Client: The target is a substrate-binding domain-containing protein from Lactiplantibacillus plantarum.

Target sequence: MDREGDLNLKVGYFSIFDGVLMRDLILSYTRAKVNPTIHFSTIEESVEHLLADLSLSKVDCGFINNYGEYHFINRSLFNFVDVYENEMVLAISRLNPLSEKTLITENDLIGNQLLYYSTEVSDYMRETFLETIGNENIQHSIKRVSSIEQLMIECSLGSGLAYVTKGLYERSLSCDPNLVFRKILSTKERQNTSCN

Starting minibinder: MSNPKLKFKFVFPPTVSADTVKEAVKEALEEAGEEDVEAIFVFIQPDDDDDDDEVRLFIAALMKDGSFKFFEFTVPKK

Consultant: Every structure and binding outcome here is predicted from modeled complexes, not measured.

Client: What about Pro13Tyr/Phe58Tyr in the binder? Pro13 touches target Leu54, and Phe58 meets target Tyr29, Ile38 and Phe40.

Consultant: Predicted affinity is lower, so the starting design remains the template. The variant has no reliable placement; extra loop bulk or a hydroxyl in a greasy patch may be responsible.

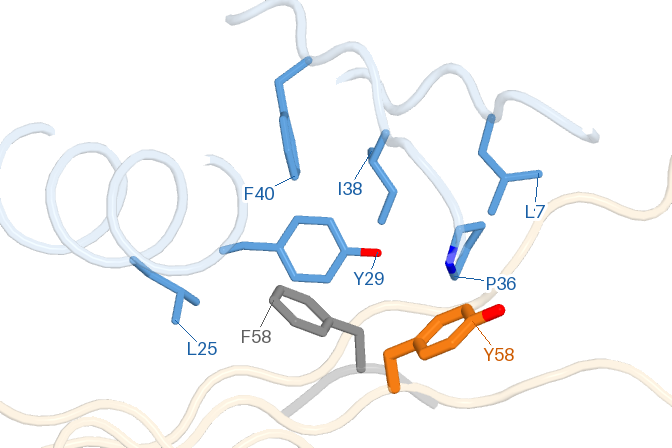
Phe58Tyr, old side chain gray and new orange, with target residues including Tyr29, Ile38 and Phe40 in blue. Here and below, any dashes link polar atoms that lie close in one sampled model; the text follows the consensus of the predictions, so the two can differ.

Client: And Phe12Lys/Arg56Lys? Phe12 lies against target Asn79 and Val81, while Arg56 hydrogen-bonds to the target's Gly5 backbone.

Consultant: This is expected to be a weaker binder. Its pose is uncertain, but lysine may replace Phe12's nonpolar packing poorly.

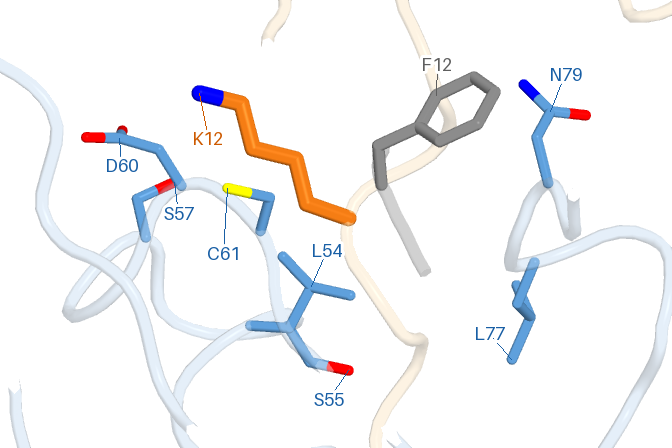
Phe12Lys, overlaid on the template's pose, near target Leu54 and Asn79.

Client: Pro4Glu/Pro14Val? Pro4 nestles among target Met88, Thr132, Ile184 and Ser186; Pro14 grazes target Leu77 and Asn79.

Consultant: The pair is predicted to be deleterious. No dependable complex emerges; perhaps losing both prolines loosens the loops.

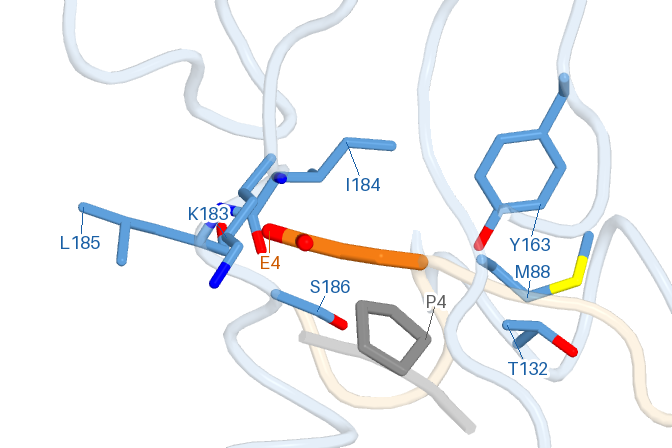
Pro4Glu, overlaid on the template's pose, near target Met88 and Ile184.

Client: Asn3Asp/Phe12Leu? Asn3 touches target Lys183 and bonds to the Ile184 backbone; Phe12 covers target Val81.

Consultant: Predicted affinity falls. The geometry is unresolved, though leucine may underfill the ring's space.

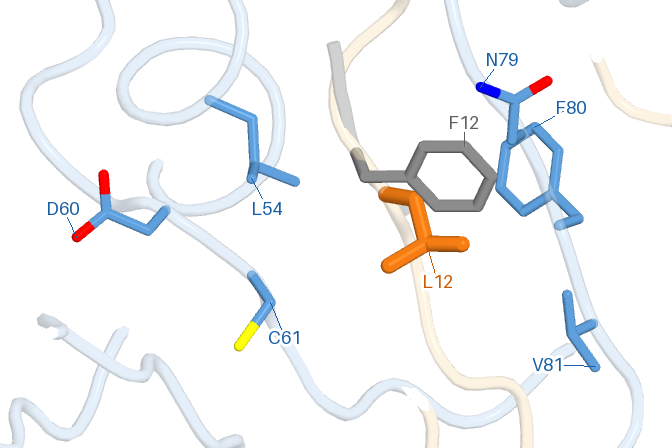
Phe12Leu beside target Asn79 and Val81.

Client: How about Phe12Tyr/Asp51Asn? Phe12 also pairs with the backbone of target Asn79, while Asp51 has no steady contact.

Consultant: Weaker binding is expected. Without a trustworthy pose, I can only suggest that the added hydroxyl fits badly.

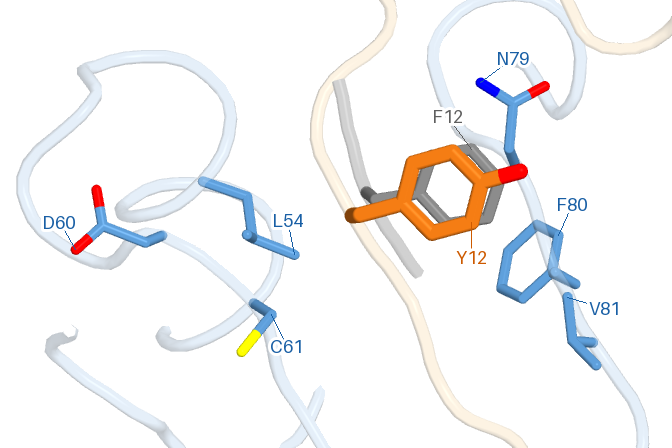
Phe12Tyr beside target Asn79, Phe80 and Val81.

Client: Ser2Ala/Phe41Tyr? Ser2 brushes target Ile184, and Phe41 sits among target Leu21, Leu25, Phe63 and Val83.

Consultant: These edits are predicted to be deleterious. Placement is doubtful, but burying a hydroxyl among hydrophobic groups is plausibly costly.

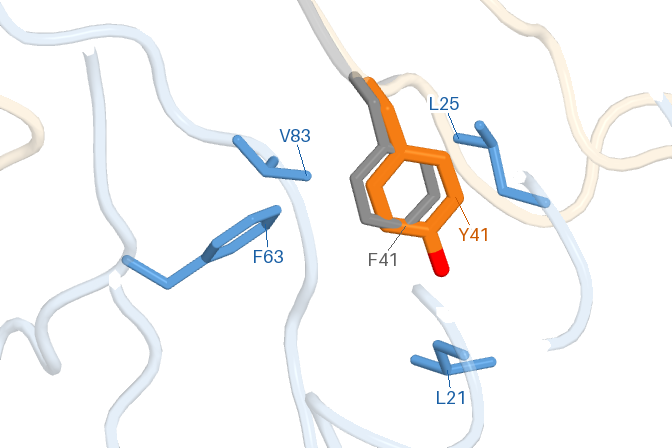
Phe41Tyr, overlaid on the template's pose, among target Leu21, Leu25, Phe63 and Val83.

Client: Leu6Val/Lys9Asp? Leu6 contacts target Asn65, Tyr67 and Met88. Lys9 forms a salt bridge with target Asp82, though target Arg75 is close.

Consultant: Predicted affinity is lower, with no settled binding mode. Aspartate could repel target Asp82, and valine has less reach than leucine.

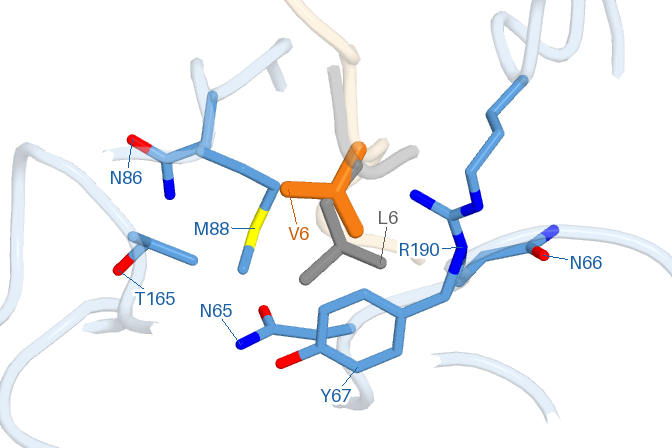
Leu6Val near target Asn65, Tyr67 and Met88.

Client: Val11Ala/Ile44Phe? Val11 fits against target Leu54, Ile64, Phe78 and Phe80; Ile44 skims target Leu9.

Consultant: This variant is expected to bind more weakly. Its position is unclear; alanine might leave a hydrophobic hollow unfilled.

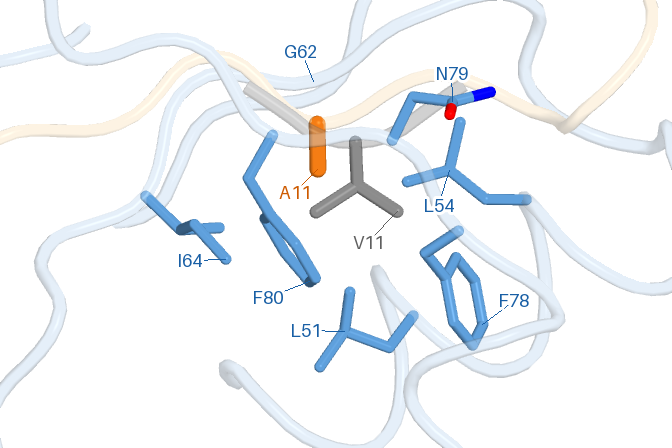
Val11Ala among target Leu54, Phe78 and Phe80.

Client: Ala18Ile/Glu38Met? Ala18 hardly reaches target Asn79, and Glu38 has no lasting partner on the target.

Consultant: Predicted affinity drops. There is no reliable pose, and the old contacts don't explain the result.

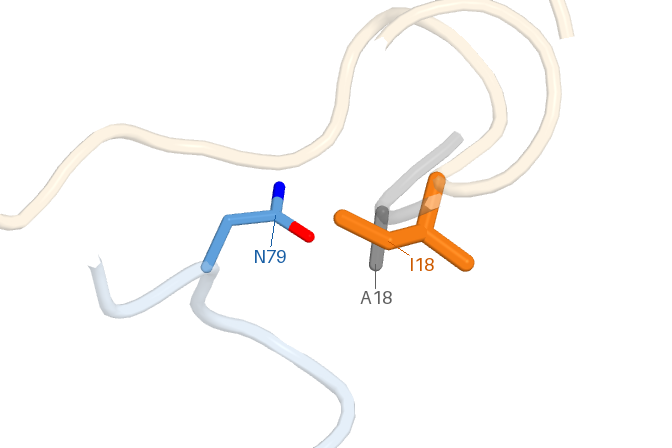
Ala18Ile beside target Asn79.

Client: Asn3Ser/Phe8Tyr? Asn3 meets target Lys183 and Ile184; Phe8, in the first strand, touches target Phe17, Asp18, Asn65 and Tyr84.

Consultant: This is expected to be a stronger binder and becomes the template. Ser3 hydrogen-bonds to target Glu87. Tyr8 lies against target Phe14, Phe17 and Tyr84, and bonds to target Asn86 and the Ile16 backbone. This site seems to offer a hydroxyl polar partners, although either edit could supply the gain.

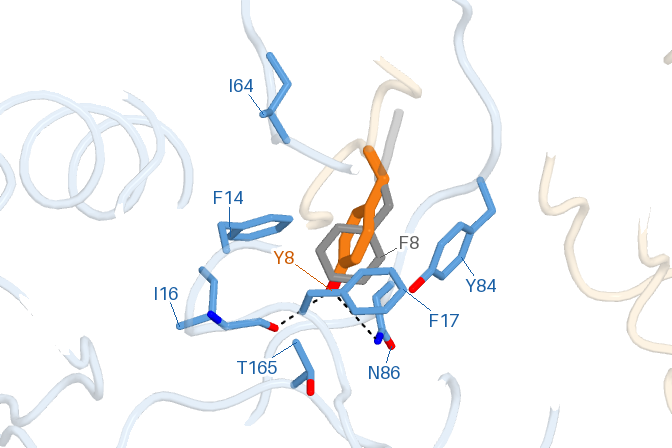
Phe8Tyr among target Phe14, Ile16, Phe17, Tyr84 and Asn86.

Client: Lys5Asn/Tyr8Leu? Lys5 rests against target Glu85 and Glu87, and Tyr8 makes the contacts you just described.

Consultant: Predicted affinity is far lower. The variant cannot be placed with confidence, possibly because it gives up a ring, a hydroxyl and a complementary charge together.

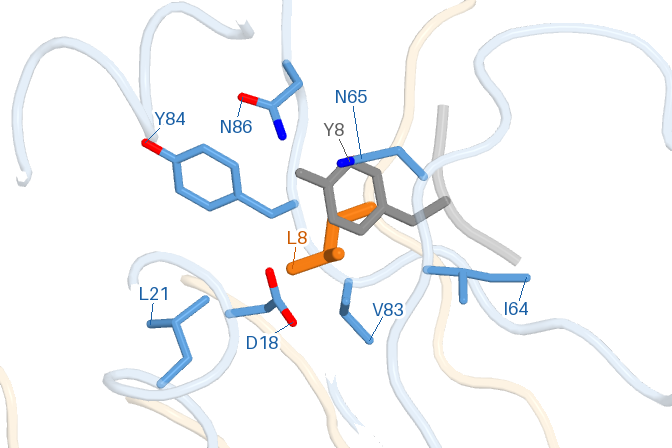
Tyr8Leu near target Tyr84 and Asn86.

Client: Lys5Arg/Lys22Arg? Lys5 meets those same glutamates, and Lys22, on the helix, touches target Val81.

Consultant: The pair is predicted to be beneficial, and both edits join the template. Arg5 forms a salt bridge with target Glu85, while Arg22 bonds to the target's Phe80 backbone. Arginine's reach and multiple hydrogen-bond donors may help at either site.

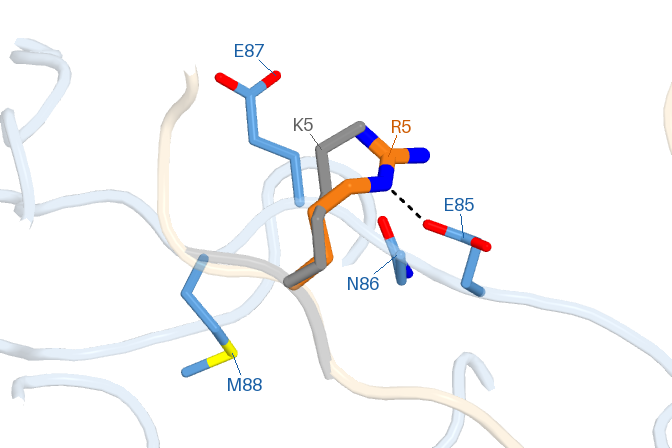
Lys5Arg beside target Glu85 and Glu87.

Client: Pro4Val/Pro14Ala? Pro4 contacts target Met88, Thr132, Ile184 and Ser186; Pro14 now leans on target Leu77.

Consultant: Weaker binding is predicted, so the template stays. Ala14 gains a backbone bond to target Leu77, but Val4 loses target Ile184 and Ser186, and binder Ser3 loses its bond to target Glu87. Proline may shape the loop for those contacts.

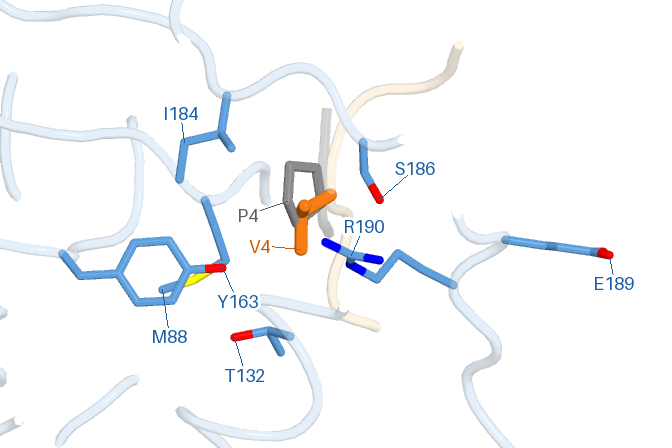
Pro4Val near target Met88, Thr132, Ile184 and Ser186.

Client: Val11Asn/Phe41Val? Val11 touches target Leu54, Gly62, Phe78 and Phe80; Phe41 meets target Phe17, Leu21, Leu25 and Phe63.

Consultant: This is expected to be a much weaker binder. No convincing pose results; a polar amide in one hydrophobic site and a smaller side chain in another probably spoil the packing.

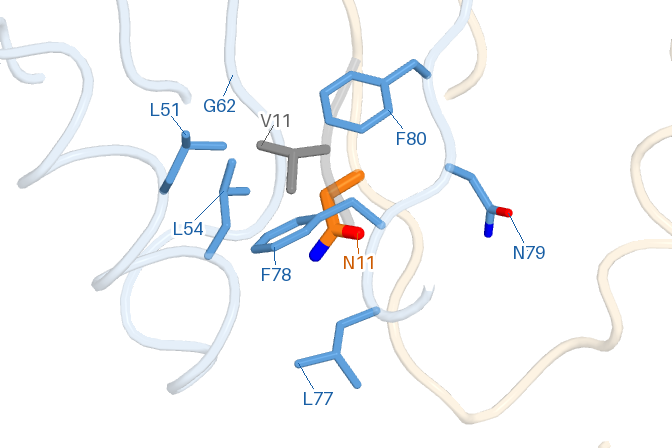
Val11Asn among target Leu54, Phe78 and Phe80.

Client: Phe43Met/Phe70Ile? Phe43 contacts target Leu9, Val11, Leu25, Phe40 and Phe63; Phe70 covers target Leu25, Ser28 and Tyr29.

Consultant: Predicted affinity falls sharply. Met43 loses target Val11 and Phe63, and Ile70 only grazes target Ser28. Broad rings apparently cover these surfaces better.

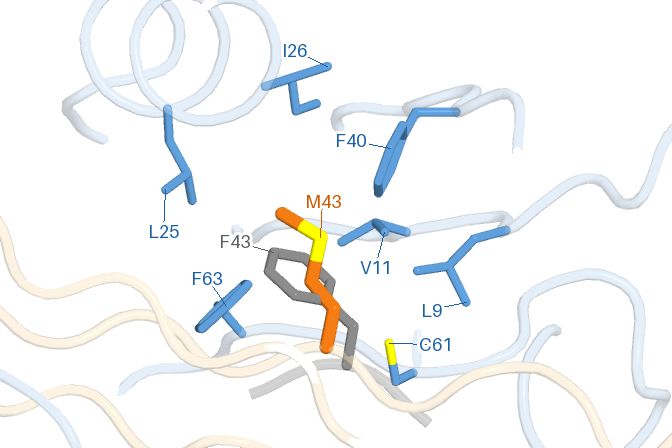
Phe43Met among target Leu9, Val11, Phe40 and Phe63.

Client: Phe12Leu/Ala39Arg? Phe12 lies along target Asn79, Phe80 and Val81, and Ala39 touches target Tyr84.

Consultant: The combination is predicted to be strongly deleterious. Its arrangement is uncertain. Arginine may crowd target Tyr84, but Phe12Leu never appears alone, so the effects cannot be separated.

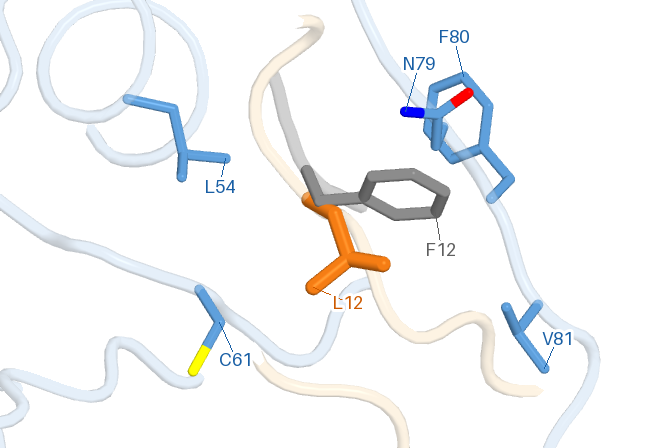
Phe12Leu near target Asn79, Phe80 and Val81.

Client: Phe58Trp/Phe68Gln? Phe58 touches target Tyr29, Ile38 and Phe40; Phe68 rests on the target's helix at Asp24, Leu25 and Ser28.

Consultant: Predicted affinity is higher, making this the template. Trp58 contacts target Leu7 and Ile38, while Gln68 keeps target Leu25 and hydrogen-bonds to target Ser28. Glutamine may suit that partly polar surface and tryptophan the nonpolar one, though neither edit is isolated.

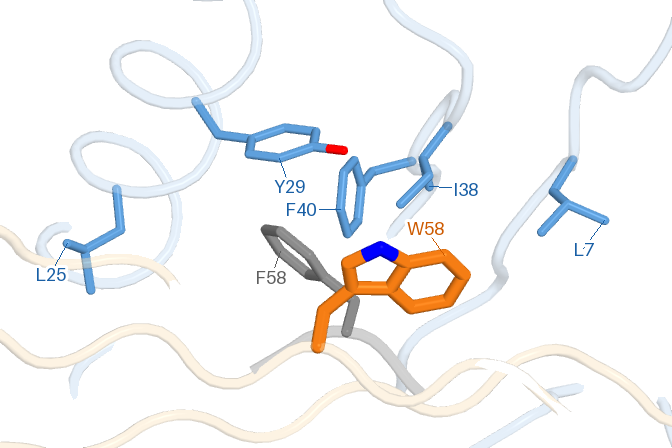
Phe58Trp among target Leu7, Tyr29, Ile38 and Phe40.

Client: Which design is best overall?

Consultant: The one carrying Asn3Ser/Lys5Arg/Phe8Tyr/Lys22Arg/Phe58Trp/Phe68Gln, whose predicted affinity is far higher than the starting design's.

Final sequence: MSSPRLKYKFVFPPTVSADTVREAVKEALEEAGEEDVEAIFVFIQPDDDDDDDEVRLWIAALMKDGSQKFFEFTVPKK

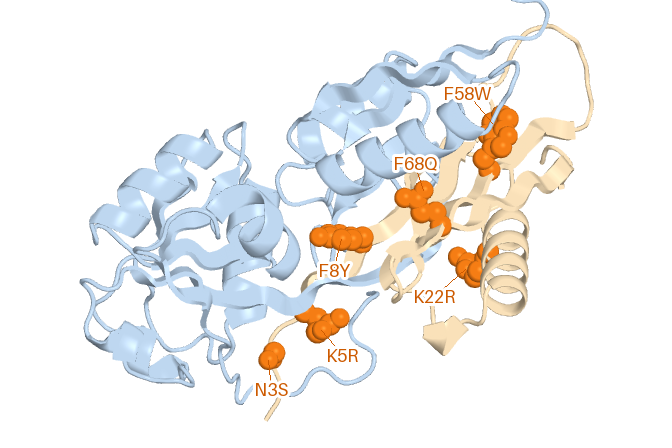
The final complex, target pale blue and binder pale orange, with side chains that differ from the start as orange spheres.

Client: What does this target want from a binder?

Consultant: The predictions favor a strand, binder residues 5 to 12, that pairs with the target's backbone, supported by hydrophobic packing from the binder's Leu6, Phe10, Val11, Phe12, Phe41, Phe43, Trp58 and Phe70. They favor polar groups where the target offers partners: hydroxyls at binder positions 3 and 8, positive charges at 5 and 9 facing acidic residues, arginine at 22 and glutamine at 68.

With the caution that all edits come in pairs, they argue against replacing the binder's Pro4 or Phe12, shrinking its rings at 8, 41, 43 and 70, adding polarity at 11 or 41, and putting a bulky charge at 39.